An isoleucine on a surface loop is the landmark of our site, with several side chains of the starting nanobody gathered around it. It belongs to our target, a bacterial cysteine methyltransferase, or possibly one domain of it.

The target sequence: MIARELILETVMRIPEGRVATYGQVARAAGLPGRARLVGKSLRGLGAESIVPWQRVLGAGGRISIPDAQTARLQRDLLQDEGVRFSGKRVLLAGQLWDEGLDD

The starting nanobody: EVQLVESGGGLVQPGGSLRLSCTASGMTFDYNFMGWYRQAPGNQRELAATIFPSGTAFYADSVKGRFTISRDKNTVYLQMNSLKPEDTAVYYCHLEEFGDGTPAGNYWGQGTQVTVSS

All structures and binding changes here are computed, and none is measured in the lab. Numbering runs sequentially along each chain, without an antibody scheme.

That isoleucine is the target's Ile50, and its loop also presents Gly44, Leu45, Glu48, Ser49 and Val51. The site's helical part offers Arg4, Glu5, Leu8, Glu9, Met12 and Arg13. The nanobody's CDR2 mostly faces the helix, while CDR1 and CDR3 reach both parts. We compare each mutant with the parent, the best design so far.

## Mutant 1

What Glu96Leu and Phe98Tyr produce in CDR3 is weaker predicted binding. Glu96 hydrogen-bonds to the target's Ser49 and the backbone of Ile50. Leucine cannot, and rests against the target's Leu45 instead, while framework Tyr37 picks up a bond to that backbone. Tyr98 keeps the contacts with the target's Arg4 and Leu8. The lost bonds may matter, but we cannot separate the mutations.

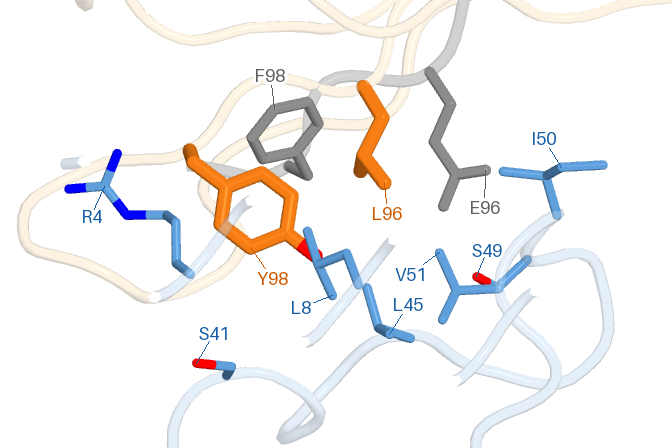
Glu96Leu and Phe98Tyr near the target's Arg4, Leu8, Ser49 and Ile50, with old side chains gray, new ones orange and target residues blue. Only one of the repeated predictions is pictured each time, with dashes for its possible hydrogen bonds; the text counts only contacts that most of the models share.

## Mutant 2

After Ser54Pro, Thr56His and Glu96Ile, the nanobody is predicted to bind far more loosely. No reliable complex emerges, so we have only the old contacts to read. Ser54 and Thr56 in CDR2 meet the target's Glu9, and Glu96 holds its Ser49 and Ile50. Disturbing both halves of the site may be too much.

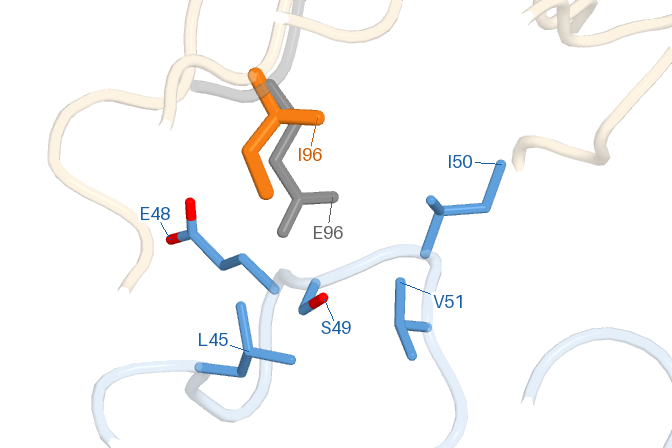
Glu96Ile, laid onto the parent's pose, beside the target's Ser49 and Ile50.

## Mutant 3

Once Phe52Tyr and Asn106Ser are made, the modelled interaction is undermined. In CDR2, Tyr52 keeps the target's Glu9 and Met12 but loses Leu8, perhaps because a hydroxyl suits that greasy patch poorly. In CDR3, the shorter Ser106 only grazes the target's Glu48, and Ala104 loses its backbone bond to the target's Gly44.

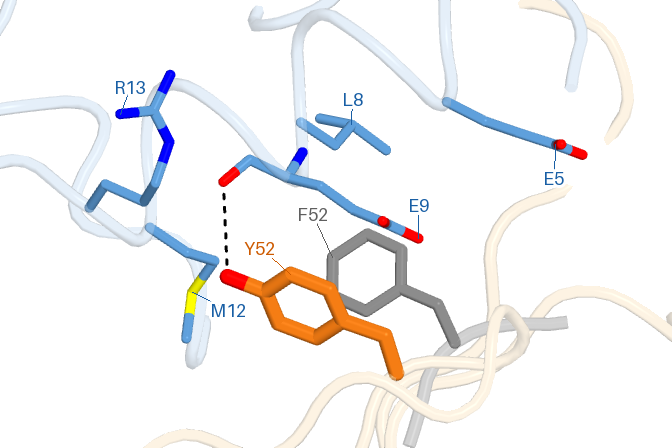
Phe52Tyr with the target's Leu8, Glu9 and Met12.

## Mutant 4

What Gly99Arg and Pro103His produce is essentially unaltered predicted binding, so the parent stays. Old and new alike, these CDR3 residues merely brush the target's Arg4 and Gly44, respectively. Side chains on the fringe seem to have little influence.

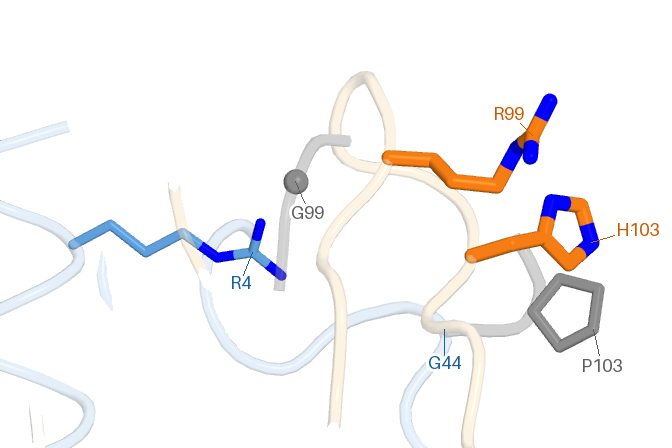
Gly99Arg and Pro103His near the target's Arg4 and Gly44.

## Mutant 5

After Phe58Gly and Phe98Val, the nanobody is expected to bind more loosely. Glycine gives up the CDR2 ring's contacts with the target's Glu9 and Met12. Valine trades the target's Arg4 and Leu8 for Leu45. Removing both rings plausibly leaves the helix poorly covered.

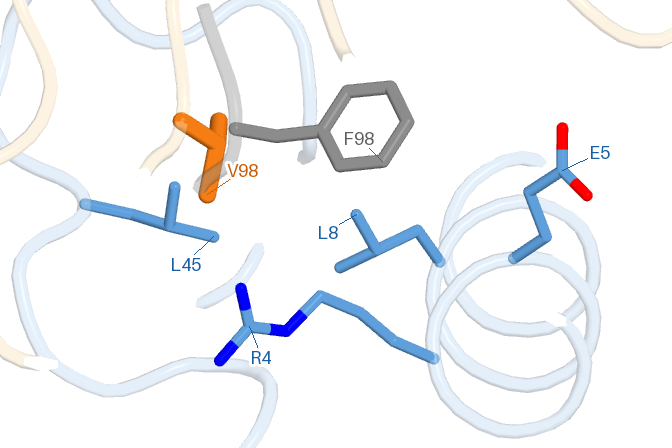
Phe98Val among the target's Arg4, Leu8 and Leu45.

## Mutant 6

Once Ser54Pro and Phe98Tyr are made, the predicted interaction is severely undermined, with no trustworthy binding geometry. Tyr98 still allowed a complex in mutant 1, so suspicion falls on proline. It lacks the hydroxyl that bonds to the target's Glu9, and it constrains the CDR2 backbone.

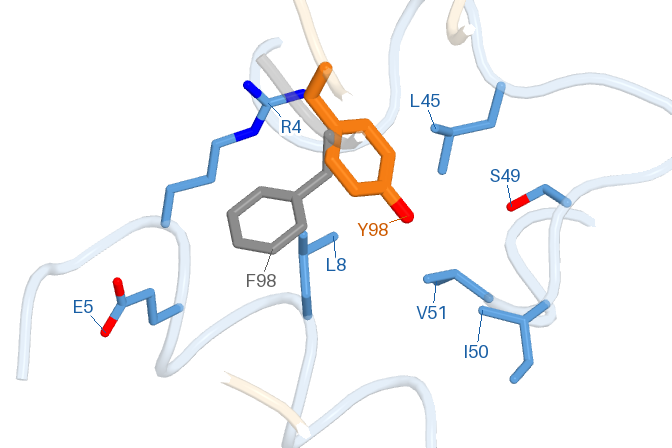
Phe98Tyr with the target's Arg4, Glu5, Leu8 and Leu45.

## Mutant 7

What Ser54Asp and Thr56Asn produce is weaker predicted binding. Asn56 gains a hydrogen bond to the target's Glu9, but Asp54 replaces serine's bond with a negative charge beside that same glutamate. Repulsion is a reasonable explanation.

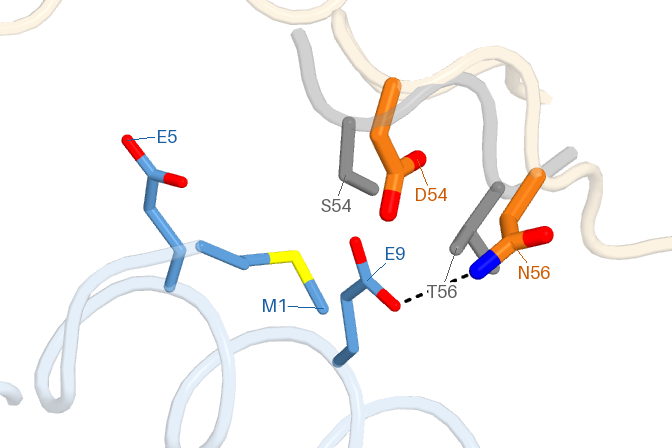
Ser54Asp and Thr56Asn facing the target's Glu5 and Glu9.

## Mutant 8

After Tyr31Pro and Phe58Leu, the nanobody is predicted to bind more loosely. In CDR1, proline abandons tyrosine's contact with the target's Glu5. Leu58 still reaches the target's Glu9 and Met12, but framework Leu47 comes away from the target's Ile50, so the effect appears to spread beyond the mutated residues.

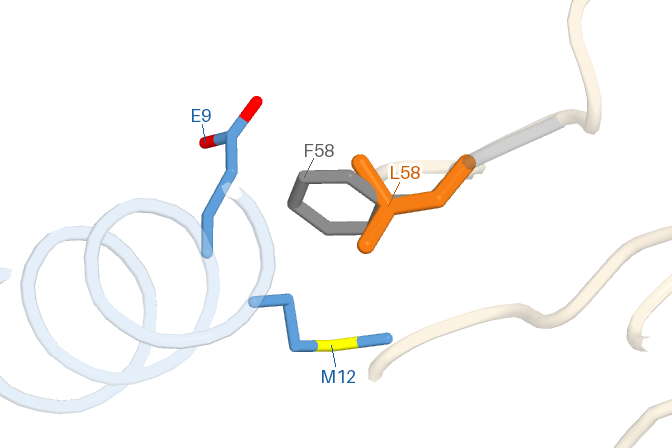
Phe58Leu by the target's Glu9 and Met12, with the old binder laid onto the new pose.

## Mutant 9

Once Phe33Leu and Asn106Thr are made, the modelled interaction is strengthened, and we have a new parent. Leu33 in CDR1 keeps the target's Ile50 while releasing Leu8 and Val51. Thr106 adds a hydrogen bond to the target's Glu48. Phe52 and Ser54 now engage the target's Glu5, although Ala104 loses its backbone bond. Perhaps the smaller leucine lets CDR2 settle closer, but either mutation could be responsible.

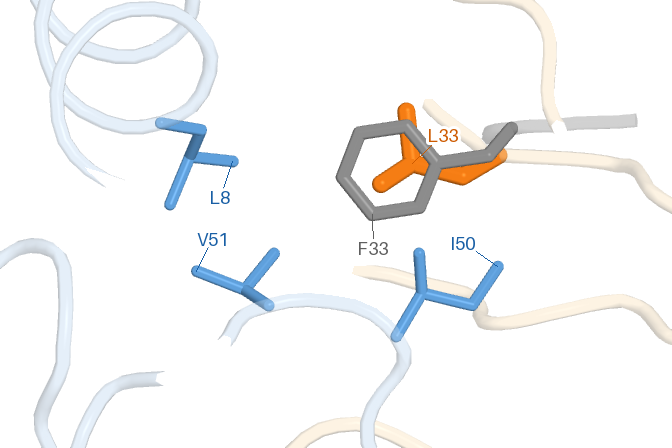
Phe33Leu beside the target's Leu8, Ile50 and Val51.

## Mutant 10

What Tyr31Asp and Phe98Met produce is roughly unaltered predicted binding, and we keep the parent. Asp31 puts a like charge near the target's Glu5. Met98 gives up the ring's contacts with the target's Leu8 and Leu45, but touches Glu5 and bonds to Arg4 through its own backbone. Gains and losses may cancel.

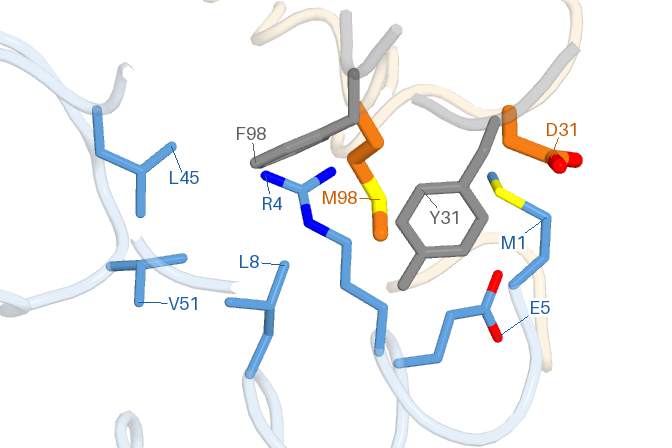
Tyr31Asp and Phe98Met around the target's Arg4, Glu5 and Leu8.

## Mutant 11

After Glu96Arg, Thr102Val and Thr106His, the nanobody is expected to bind far more loosely, and its placement is uncertain. Thr102 has no lasting contact to lose. Glu96 and Thr106, however, bond to the target's loop from Glu48 to Ile50. Reversing one charge and adding bulk at both positions may spoil that fit.

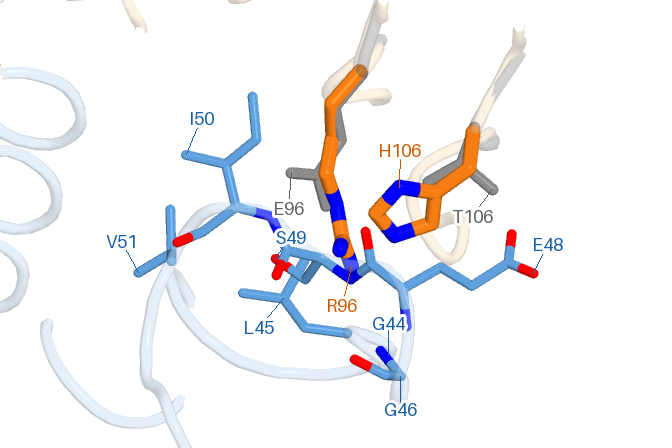
Glu96Arg and Thr106His, laid onto the parent's pose, near the target's Glu48, Ser49 and Ile50.

## Mutant 12

Once Pro53Thr and Glu96Leu are made, the predicted interaction is strengthened, and this becomes the parent. Pro53 in CDR2 only skims the target's Glu5, whereas Thr53 bonds to it through the backbone, using an amide hydrogen that proline lacks. Leu96 again exchanges hydrogen bonds for contact with the target's Leu45. So Glu96 is dispensable here, possibly because Thr53 compensates.

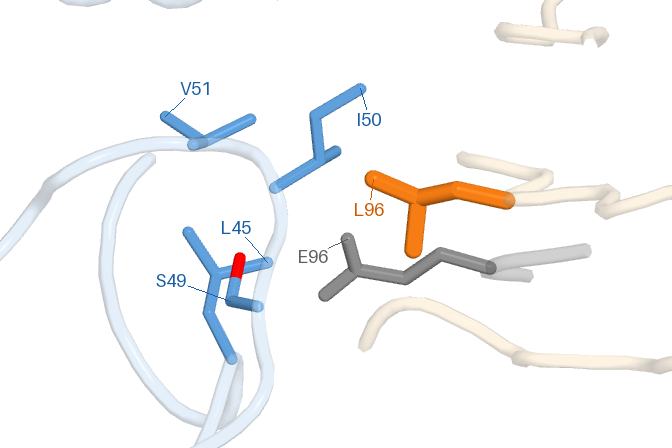
Glu96Leu among the target's Leu45, Ser49 and Ile50.

## Mutant 13

What Leu96Glu, Phe98Leu and Thr106Gln produce is tighter predicted binding, and all are carried forward. Glu96 recovers its bonds to the target's Ser49 and Ile50. Leu98 touches less of the helix than phenylalanine, but keeps the target's Leu8 and makes a backbone bond to Arg4. The longer Gln106 reaches the target's Glu48, which Thr106 has left in the parent. Tyr31 gains a bond to the target's Glu9, while Thr53 loses its bond to Glu5. The credit belongs to the combination.

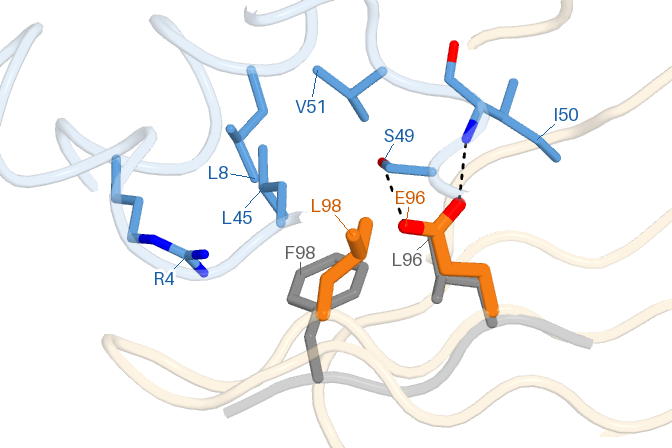
Leu96Glu and Phe98Leu near the target's Arg4, Leu8, Ser49 and Ile50, with the old binder laid onto the new pose.

## Mutant 14

After Glu96Leu and Gly99Trp, the nanobody is predicted to bind far more loosely. Leu96 surrenders the loop hydrogen bonds and this time hardly reaches the target's Leu45. Trp99 keeps glycine's backbone bond to the target's Arg4, but Tyr31 loses the target's Glu5 and Glu9. Compare mutant 12: the cost of leucine may depend on its surroundings, or tryptophan may carry a penalty of its own.

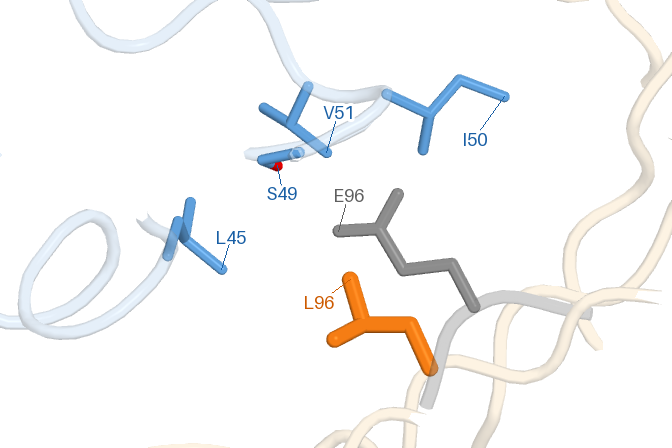
Glu96Leu with the target's Leu45, Ser49 and Ile50.

## Mutant 15

Once Tyr31Gly and Leu98Tyr are made, the modelled interaction is undermined. Glycine forfeits Tyr31's contacts with the target's Glu5, Leu8 and Glu9. Tyr98 keeps the target's Leu8 and bonds to Glu5, but loses the backbone bond to Arg4. Its new bond apparently cannot cover these losses.

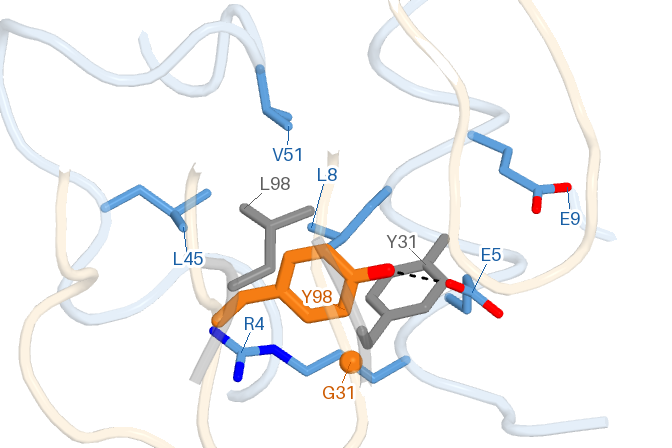
Tyr31Gly and Leu98Tyr along the target's Arg4, Glu5, Leu8 and Glu9.

## Mutant 16

What Tyr31Asn and Thr56His produce is weaker predicted binding. His56 preserves threonine's hydrogen bond to the target's Glu9, while Asn31 makes only glancing contact with the target's Arg4 and Glu5. That points toward the missing tyrosine, though Phe58 also slips off the target's Arg13.

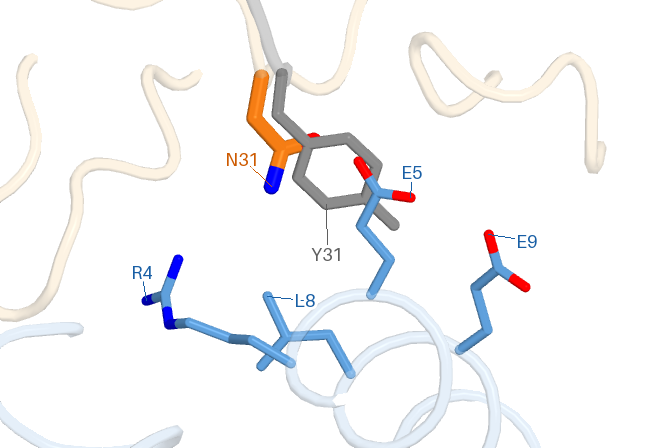
Tyr31Asn facing the target's Arg4, Glu5, Leu8 and Glu9.

## Mutant 17

After Thr56Arg and Leu98Gly, the nanobody is expected to bind more loosely. We might imagine arginine pairing with the target's Glu9, yet it only lies against it, and threonine's hydrogen bond is gone. Gly98 retains the backbone bond to the target's Arg4 but has no side chain for Leu8. Either loss could contribute.

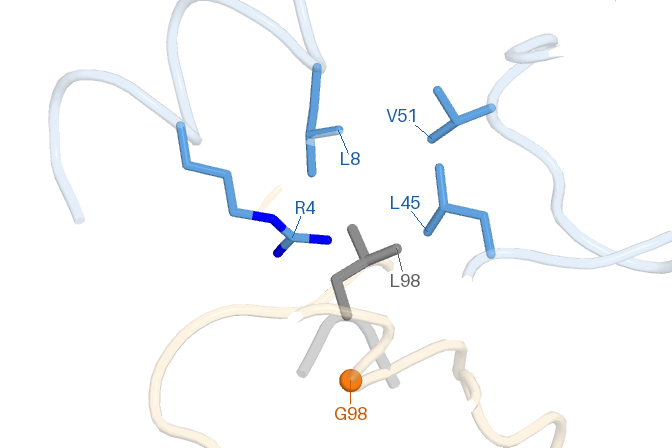
Leu98Gly near the target's Arg4 and Leu8.

## Mutant 18

Once Gly101Pro and Thr102Met are made, the predicted interaction is preserved much as in the parent, which we keep. In CDR3, Pro101 drops a faint contact with the target's Arg43, and Met102 settles against the target's Gly44 and Leu45. Extra contact at this edge brings no clear gain.

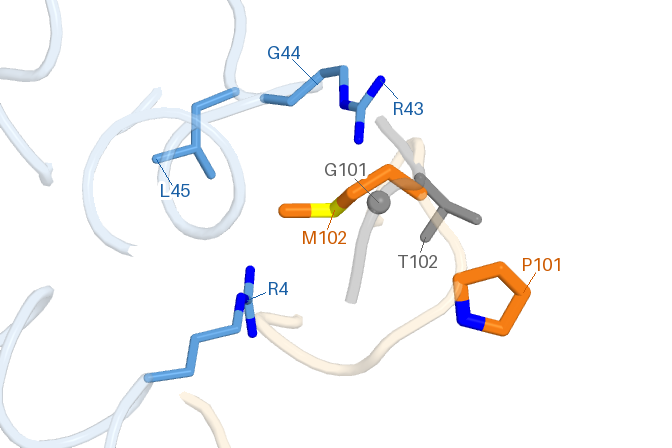
Gly101Pro and Thr102Met by the target's Arg43, Gly44 and Leu45.

## What the predictions favor

Our best design is mutant 13, which differs from the start by Phe33Leu, Pro53Thr, Phe98Leu and Asn106Gln. Its interface is modelled with confidence, and its predicted binding is far better than at the start.

Its sequence: EVQLVESGGGLVQPGGSLRLSCTASGMTFDYNLMGWYRQAPGNQRELAATIFTSGTAFYADSVKGRFTISRDKNTVYLQMNSLKPEDTAVYYCHLEELGDGTPAGQYWGQGTQVTVSS

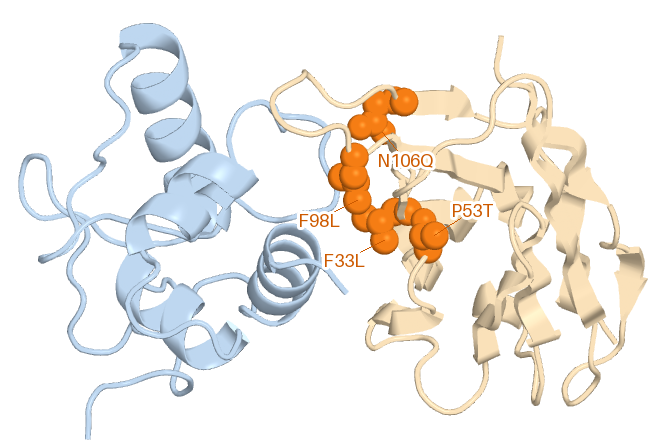
The whole final complex, with the target pale blue, the binder pale orange and side chains that differ from the start as orange spheres.

Since mutations always come in groups, we read these preferences as inferences. Around the target's Ile50, the predictions favor a largely hydrophobic pocket, built from the binder's Leu33, Tyr37, Leu47, Thr50 and His94. Beside it, they usually favor the binder's Glu96, bonding to the target's Ser49 and Ile50 backbone, although leucine works in one setting. The binder's Gln106 reaches the target's Glu48, and its Ala104 meets the target's Gly44 backbone to backbone.

On the helix, they favor covering the target's Leu8 and Met12 with nonpolar bulk from the binder's Phe52, Phe58 and Leu98. The target's Glu9 suits neutral hydrogen-bond donors, here the hydroxyls of the binder's Tyr31, Ser54 and Thr56. The target's Arg4 is held by the binder's backbone at positions 98 and 99.

The predictions argue against proline or an acid at binder position 54, and against tyrosine at 52 or 98. They also discourage shrinking Phe58, cutting position 98 down to valine or glycine, and shrinking Tyr31, although aspartate there is tolerated alongside Met98. Positions 101 to 103 appear to offer little. Above all, the predictions favor a binder that holds the helix and the loop together, with hydrophobic cover and well-placed hydrogen bonds on each.